Target: putative viral replication protein from Circoviridae sp.

Target sequence: MSKQVIGRTFIGTLNNPTEHYPDITPAEYLEAWRTRAGAEYVTGQLEKGQEGTVHIQFFVQWKKPTKKAITALKKHCKHAHFELVKVNNGADDYCNKEDTRVEGPWEYGLKPARKNLKGDTRRRNE

Starting nanobody, numbered sequentially along the chain: QVQLVETGGGLVQPGGSLRLSCTASGFTLGDHFTTWYRQAPGKQRELVAVIPGFSNDANYTDSVRGRFTISRDNTKNMVYLQMNSLKPEDTAVYYCNVLSSDSWGQGTQVTVSS

In silico complex, binder last:
Amino acid sequence: MSKQVIGRTFIGTLNNPTEHYPDITPAEYLEAWRTRAGAEYVTGQLEKGQEGTVHIQFFVQWKKPTKKAITALKKHCKHAHFELVKVNNGADDYCNKEDTRVEGPWEYGLKPARKNLKGDTRRRNE
Amino acid sequence: QVQLVETGGGLVQPGGSLRLSCTASGFTLGDHFTTWYRQAPGKQRELVAVIPGFSNDANYTDSVRGRFTISRDNTKNMVYLQMNSLKPEDTAVYYCNVLSSDSWGQGTQVTVSS
């Protein structure tokens, strides 16, 4: 039994991007989330993990009131793994980590304001 | 309902080590980005370490990099935080969670004091 995961903000991982999309660059792959899939914001980079697997690690968000199910994200890219980000406590920073970066980072669209855990008000997205 | 339980905290001397454990009921940790957070008195909760469900490509906040190691045992549905070379500034309540949950356990207290 599975519950459909729906939200506006996701972290995604595309393993072996050249195997799946040999004719586009990682930057072009990331930008397509905005230009083709309608995301408000995407950021990410090409990484190589400790196990040697090359992957694109990315953070993607849609503007309210849009909500996406993981199945809808899979229609845009069936090869990626997605997880809903309900409270962003550093998921976008994870997608820009230097330790494993091969290339990037790239950023497209309007970066959302990050809410502090204490509930302090920050500059709101316009 | 998702339930996350943190164990393994305690009182240690500076330079000591502790291993924290995170267990879950109602879902498989191995399918999720699992994170450790900490909150010291009067401070905001901060991310400490993260591990994806599908790889060992972990990341750490700068203040613990090289001293703490997050790891996963999918056969036991557990995530761990090995904390070495502990310092007084590591004193906090430590929590585990997944990115898709806004529900928090009670945490486990780590106190580093001479």

All structures and binding outcomes here are computed predictions, not measurements.

## Design 1: position 54

Q: What does Phe54→Arg, in CDR2, do to the starting nanobody?

A: It ranks about the same, so the starting nanobody remains the current lead. Phe54 lies against Thr13 and His81 on the target's strands. Arginine keeps only the His81 contact, while the binder's Leu99 picks up one with target Val85. A long side chain can apparently stand in for the ring.

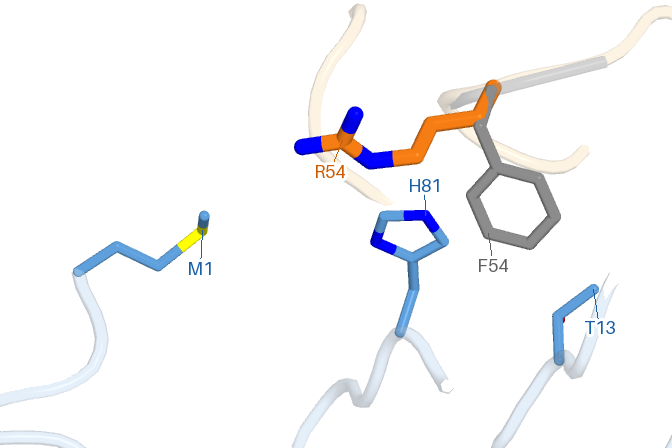
Phe54→Arg near target Thr13 and His81, with the old side chain gray, the new one orange and target residues blue. Each close-up shows one of several predicted models, with close polar atoms joined by dashes; the text counts only contacts that most of the models share.

## Design 2: positions 50 and 99

Q: How does Val50→Arg/Leu99→Lys, spanning CDR2 and CDR3, compare with the current lead?

A: It ranks far lower, and no reliable binding arrangement emerges. In the current lead, Val50 rests on the target's helical Tyr94, while Leu99 touches target Ile11 and pairs backbones with Lys86. Burying charge at these hydrophobic contacts is probably costly, though either substitution could be responsible.

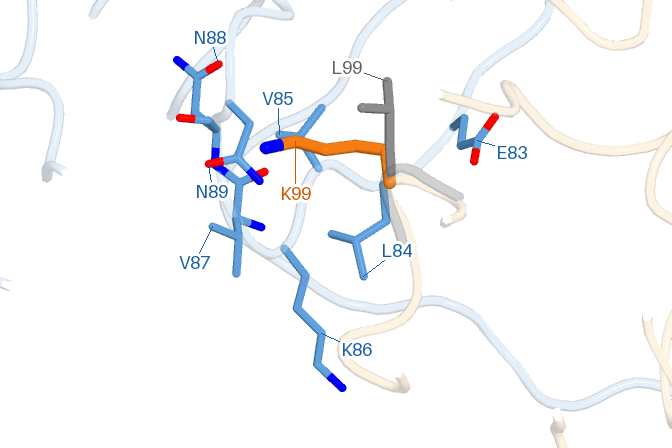
Leu99→Lys, laid onto the earlier design's pose, near target Glu83, Val85 and Lys86.

## Design 3: positions 32 and 52

Q: What follows from His32→Asp in CDR1 together with Pro52→Leu in CDR2?

A: Predicted affinity falls steeply, and the nanobody's placement becomes uncertain. His32 hydrogen-bonds to target Glu83, which an aspartate would be expected to repel. Pro52 only grazes target Tyr94, but leucine adds bulk and may change the loop's shape. The two effects cannot be separated.

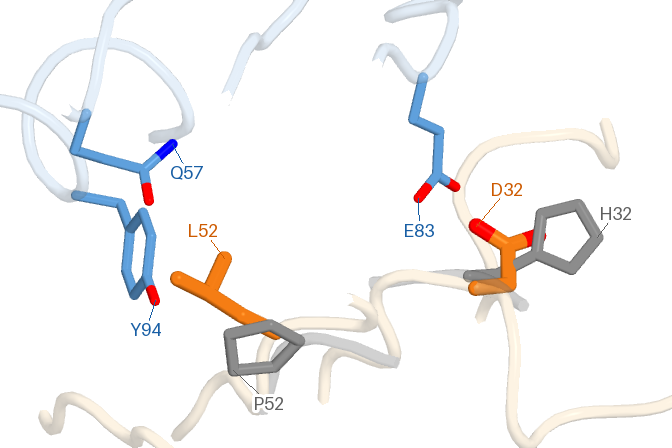
His32→Asp/Pro52→Leu, laid onto the earlier design's pose, with target Gln57, Glu83 and Tyr94.

## Design 4: position 101

Q: What is the effect of Ser101→Leu in CDR3?

A: The predicted effect is strongly negative, with no dependable model of the complex. Ser101 makes only a glancing contact with target Lys86, which does not explain so large a loss. Perhaps leucine disturbs this short loop, whose neighbouring residues pair with the target's backbone.

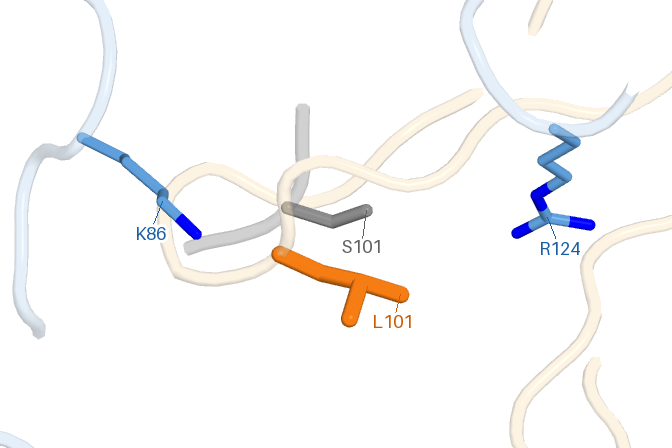
Ser101→Leu with target Lys86 and Arg124.

## Design 5: positions 54 and 99

Q: Where does Phe54→Gly/Leu99→Asn rank?

A: Far lower than the current lead, and without a trustworthy docked position. Glycine removes the ring that covers target Thr13 and His81, and asparagine puts a polar amide where leucine meets target Ile11. Both plausibly weaken the packing, in unknown proportion.

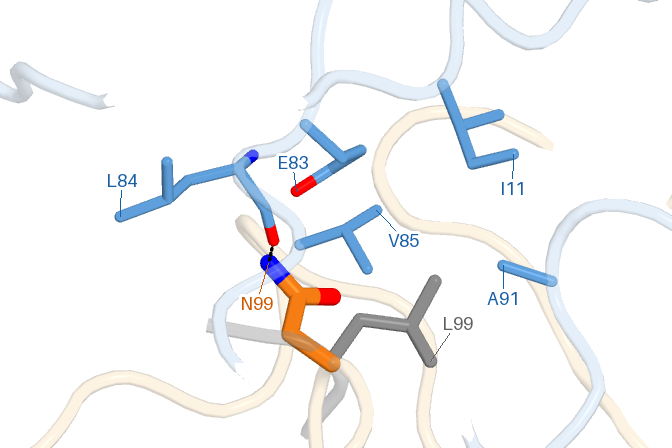
Leu99→Asn near target Ile11, Val85 and Ala91.

## Design 6: positions 52 and 54

Q: How does CDR2 respond to Pro52→Asn/Phe54→Trp?

A: The design ranks higher and becomes the current lead. Where proline hardly reached the target, Asn52 hydrogen-bonds to its Thr13 and Gln57. Trp54 keeps the packing on target Thr13 and His81, and its backbone bonds to Asn15.

Elsewhere, binder Ser55 meets target His55 and binder Ser100 bonds to target Glu83, although the salt bridge from binder Asp102 to target Lys86 is lost. A small amide beside a broad ring seems to suit this polar strand surface, but the credit belongs to the pair.

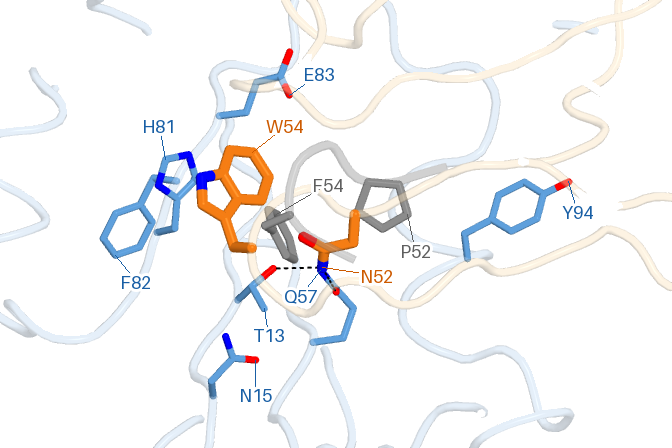
Pro52→Asn/Phe54→Trp with target Thr13, Asn15, Gln57 and His81.

## Design 7: position 52

Q: With Asn52 and Trp54 in place, what does Asn52→Arg do?

A: Predicted affinity falls sharply, and the model finds no convincing way to dock. Arginine can donate hydrogen bonds, but it is probably too long for the space in which asparagine reaches target Thr13 and Gln57.

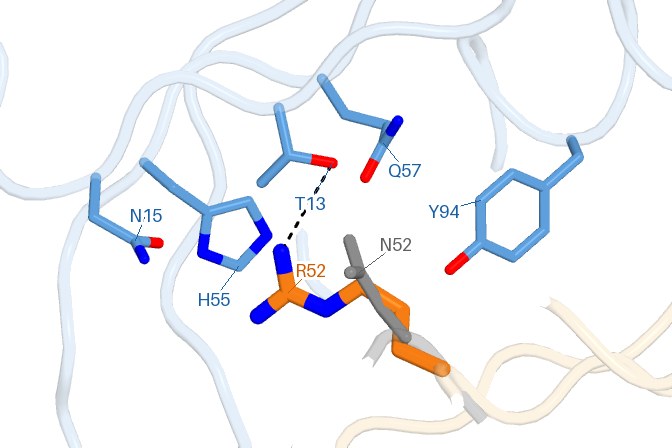
Asn52→Arg near target Thr13, His55 and Gln57.

## Design 8: position 56

Q: What comes of Asn56→His in CDR2?

A: Predicted affinity rises, and this design takes over as the current lead. Asn56 bonded to the target's loop residue Glu51 at the start, but by design 6 it only brushes it. Histidine packs against that glutamate, probably because its ring offers more surface while remaining polar enough to sit beside an acid.

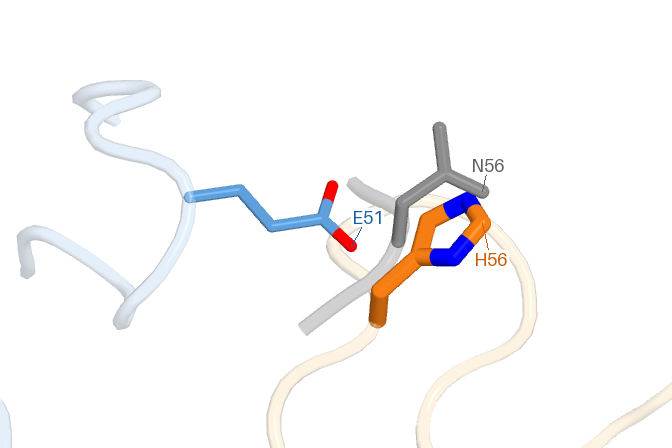
Asn56→His with target Glu51.

## Design 9: positions 52 and 54

Q: How does Asn52→Leu/Trp54→Ser fare against the current lead?

A: It ranks much lower, and its binding position is unresolved. Leucine cannot form the hydrogen bonds to target Thr13 and Gln57, and serine is too small to cover Thr13, His81 and Glu83 as tryptophan does. Either loss might be enough.

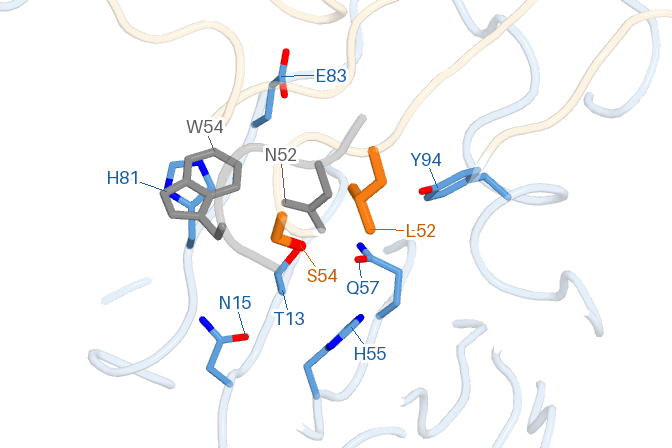
Asn52→Leu/Trp54→Ser near target Thr13, Gln57, His81 and Glu83.

## Design 10: position 52

Q: What happens when Asn52→Gln lengthens the side chain by one carbon?

A: The predicted effect is large and negative. Glutamine keeps the hydrogen bond to target Gln57 but loses the one to Thr13. Binder Phe33 also parts from target Gln57, and binder Ser55 from target His55. Since the amide group is unchanged, reach appears to matter as much as chemistry.

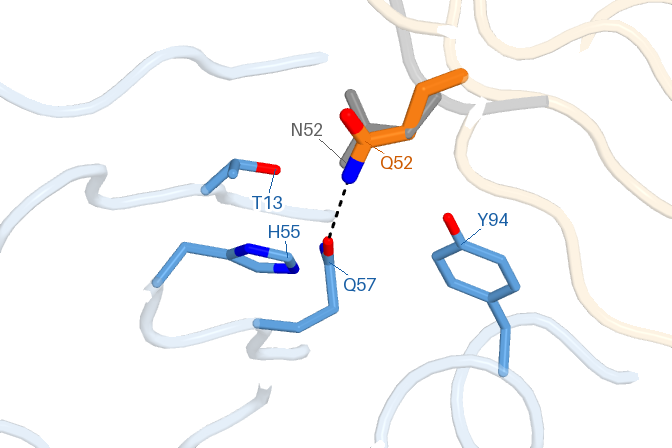
Asn52→Gln with target Thr13, His55 and Gln57.

## Design 11: position 57

Q: What does Asp57→Pro do in CDR2?

A: Predicted affinity falls a long way. Asp57 hydrogen-bonds to target His55 and, through its backbone, to Tyr94, despite lying near the like-charged Glu47. Proline retains the Tyr94 bond but merely packs on His55.

Binder Asn52 also loses both its hydrogen bonds, binder Ser55 leaves target His55, and binder Arg65 comes close to the like-charged target Lys97. The rigid ring may distort the loop.

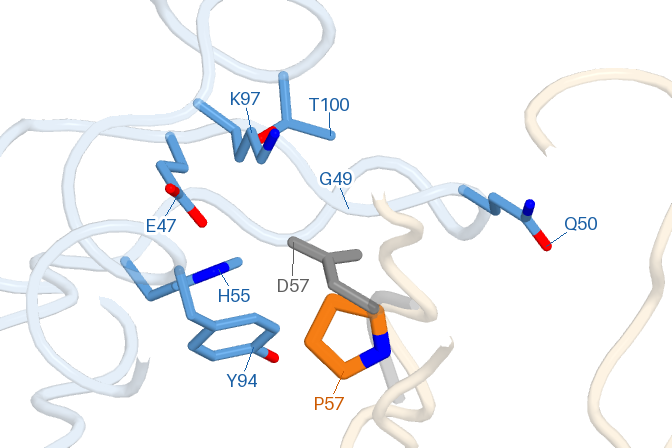
Asp57→Pro near target Glu47, His55, Tyr94 and Lys97.

## Design 12: position 57

Q: How does Asp57→Tyr compare with the current lead?

A: This design ranks far lower and yields no credible complex. Tyrosine removes the charge near target Glu47, but its ring may not fit where aspartate bonds to target His55 and Tyr94.

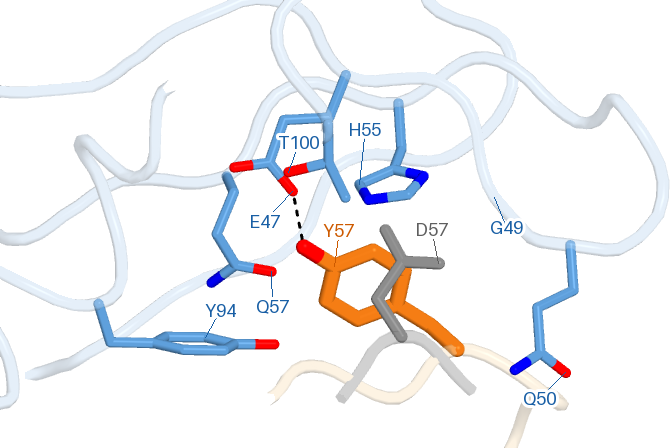
Asp57→Tyr near target Glu47, Gly49, His55 and Tyr94.

## Design 13: positions 33 and 99

Q: What is the result of Phe33→Val/Leu99→His, in CDR1 and CDR3?

A: Predicted affinity is essentially unchanged, and design 8 stays the current lead. Val33 keeps target Tyr94 and the backbone bond to Glu83, but gives up phenylalanine's packing on Ile11, Gln57 and Glu83. His99 retains leucine's contacts and adds target Val85 and Ala91.

Binder Asp57 gains a salt bridge to target Lys97, while binder His32 loses its bond to target Glu83 and binder His56 leaves target Glu51. Gains and losses may cancel, though neither substitution is tested alone.

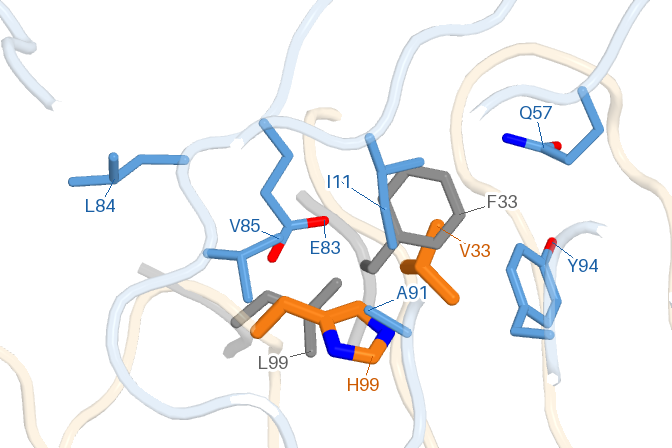
Phe33→Val/Leu99→His with target Ile11, Glu83, Val85, Ala91 and Tyr94.

## Design 14: position 99

Q: Where does Leu99→Trp place the design?

A: It ranks far higher, making it the current lead. Leucine packs against target Ile11 and Glu83. Tryptophan trades the Glu83 packing for Val85, Gly90, Ala91 and Tyr94, keeping Ile11 and the backbone bonds to Glu83 and Lys86. The indole seems to fill a largely hydrophobic space between strand, loop and helix that leucine leaves partly empty.

Elsewhere, the binder's framework Gln44 reaches target Gly119, and binder Asp57 packs on target Gly49 and His55 in place of its His55 hydrogen bond.

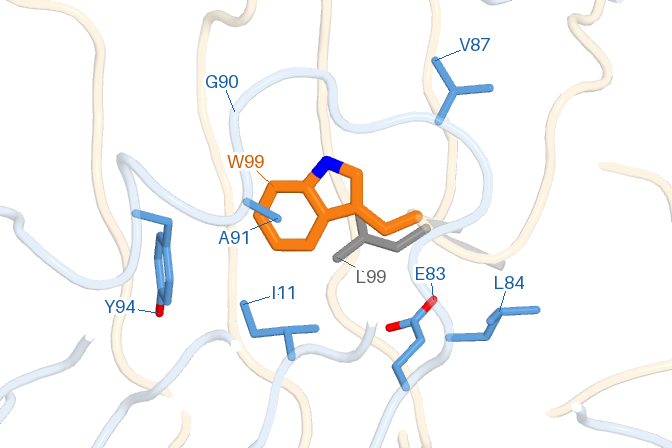
Leu99→Trp with target Ile11, Gly90, Ala91 and Tyr94.

## Design 15: position 100

Q: Next to Trp99, what is the effect of Ser100→Lys?

A: The predicted effect is markedly negative. Lysine preserves the backbone bonds and packing with target Glu83 and Leu84, but loses serine's side-chain hydrogen bond to Glu83 and forms no salt bridge in return. Binder Gln44 also leaves target Gly119. A short hydroxyl group appears better placed for this glutamate than a distant positive charge.

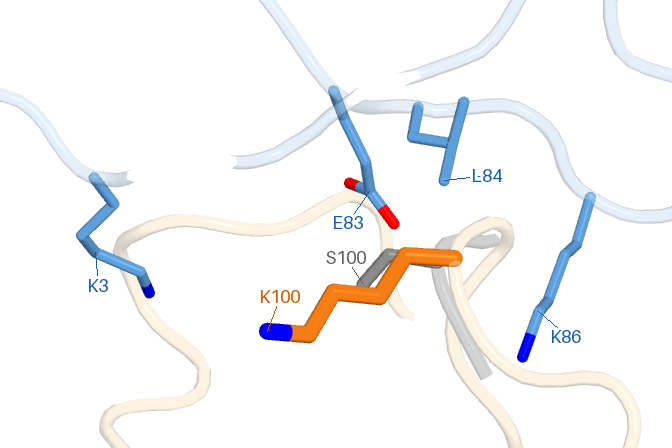
Ser100→Lys near target Glu83, Leu84 and Lys86.

## Design 16: position 54

Q: What does Trp54→Gly do on its own?

A: Predicted affinity falls substantially. In the current lead, Trp54 packs on target Thr13, His81 and Glu83, with hydrogen bonds to His81 and Asn15. Glycine holds no lasting contact, and binder Ser55 and His56 lose their packing on target His55 and bond to Glu51, respectively. A large side chain here, as arginine and phenylalanine also provide, likely steadies the loop.

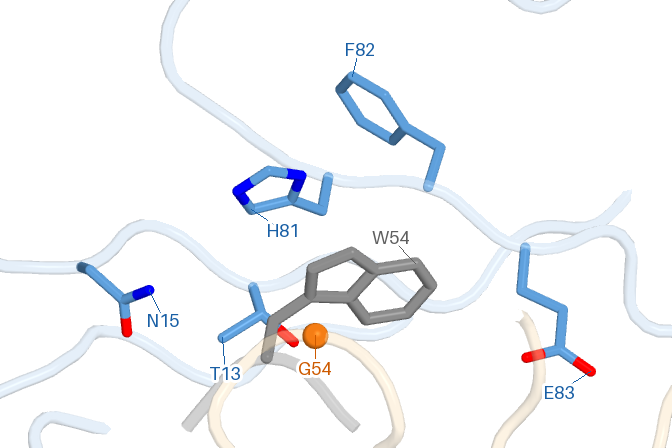
Trp54→Gly near target Thr13, Asn15, His81 and Glu83.

## Design 17: positions 54 and 56

Q: How does the combination Trp54→Gly/His56→Asn rank?

A: Much lower than the current lead, with the nanobody shifted on the target. Gly54 only skims target His81, and Asn56 makes no stable contact where histidine packed and bonded against target Glu51. Binder Ser55 and Asp57 both come away from target His55. Glycine alone already causes a large loss, so asparagine's share is unclear.

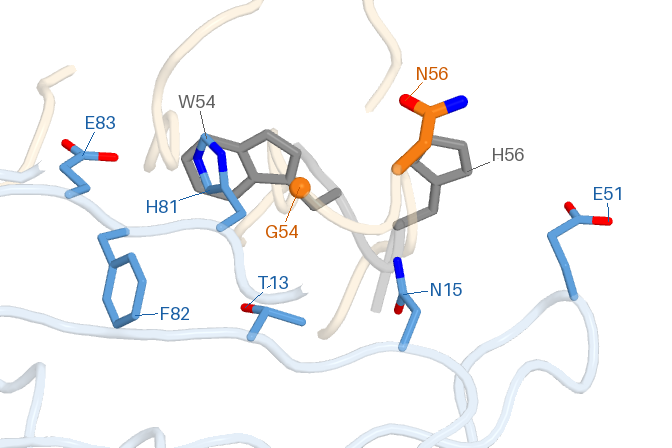
Trp54→Gly/His56→Asn with target Thr13, Glu51 and His81.

## Design 18: position 57

Q: What changes with Asp57→Ser?

A: Predicted affinity falls heavily. In the current lead, Asp57 forms a salt bridge with target Lys97, bonds to Thr100 and Tyr94, and packs on Gly49 and His55. Serine keeps only Gly49, and binder His56 loses target Glu51.

New hydrogen bonds from binder Tyr37 and Asn59, to the target's Asn89 backbone and Asp99 respectively, do not compensate. With proline and tyrosine also ranking far lower, the carboxylate's interactions seem to outweigh any repulsion from target Glu47.

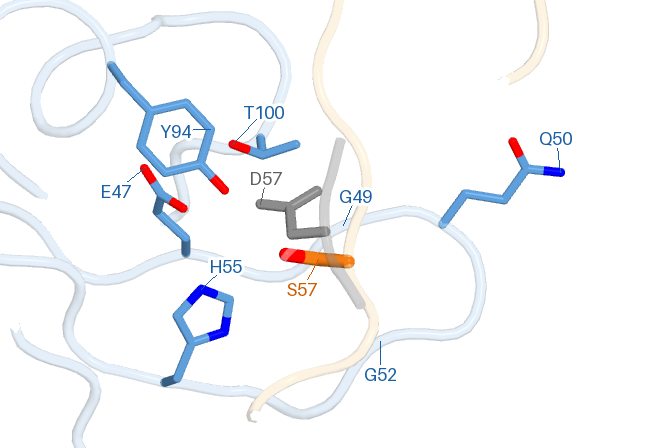
Asp57→Ser near target Glu47, Gly49, His55 and Thr100.

## Design 19: position 32

Q: What is the outcome of His32→Val in CDR1?

A: The design ranks lower. Valine still packs on target Glu83 but cannot hydrogen-bond to it as histidine does. Binder Trp54 also loses target Glu83, and binder Asp57 loses target Gly49. This suggests that the glutamate favors a hydrogen-bond donor here.

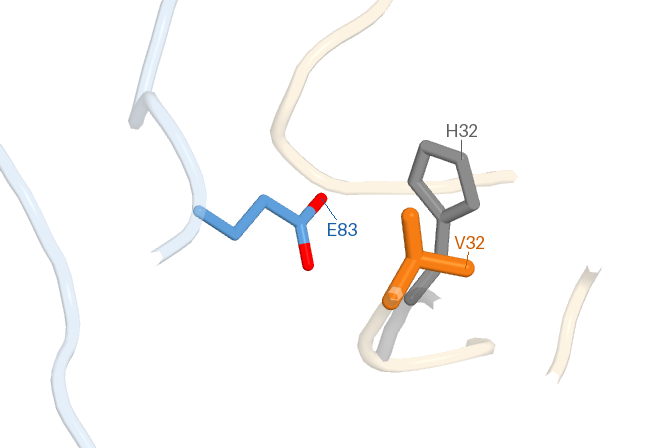
His32→Val with target Glu83.

## What this target wants

The best overall is design 14, which carries Pro52→Asn/Phe54→Trp/Asn56→His/Leu99→Trp. It ranks far higher than the starting nanobody, and its interface is predicted with confidence.

Final sequence: QVQLVETGGGLVQPGGSLRLSCTASGFTLGDHFTTWYRQAPGKQRELVAVINGWSHDANYTDSVRGRFTISRDNTKNMVYLQMNSLKPEDTAVYYCNVWSSDSWGQGTQVTVSS

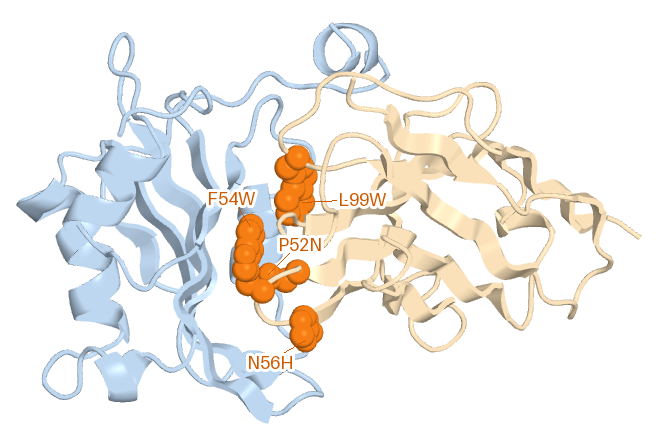
The whole final complex, with the target pale blue, the binder pale orange and side chains that differ from the start as orange spheres.

The predictions favor large side chains at two binder positions. Tryptophan at 99 gives the clearest gain, packing among target Ile11, Val85, Gly90, Ala91 and Tyr94. Position 54 needs bulk over target Thr13 and His81, supplied here by tryptophan, though arginine matches the original phenylalanine.

Around these, the predictions favor polar side chains of the right length: Asn52 for target Thr13 and Gln57, His56 for target Glu51, Asp57 for target Lys97 and Thr100, and His32 and Ser100 for target Glu83. Binder Phe33 and Val50 add packing on target Tyr94, and CDR3 pairs its backbone with target Leu84 and Lys86.

The substitutions predicted to be best avoided are longer residues at binder position 52, glycine at 54, proline, tyrosine or serine at 57, valine at 32, lysine at 100 and leucine at 101. Aspartate at 32, arginine at 50, serine at 54 and lysine or asparagine at 99 are also suspect, but each appears only alongside a second substitution.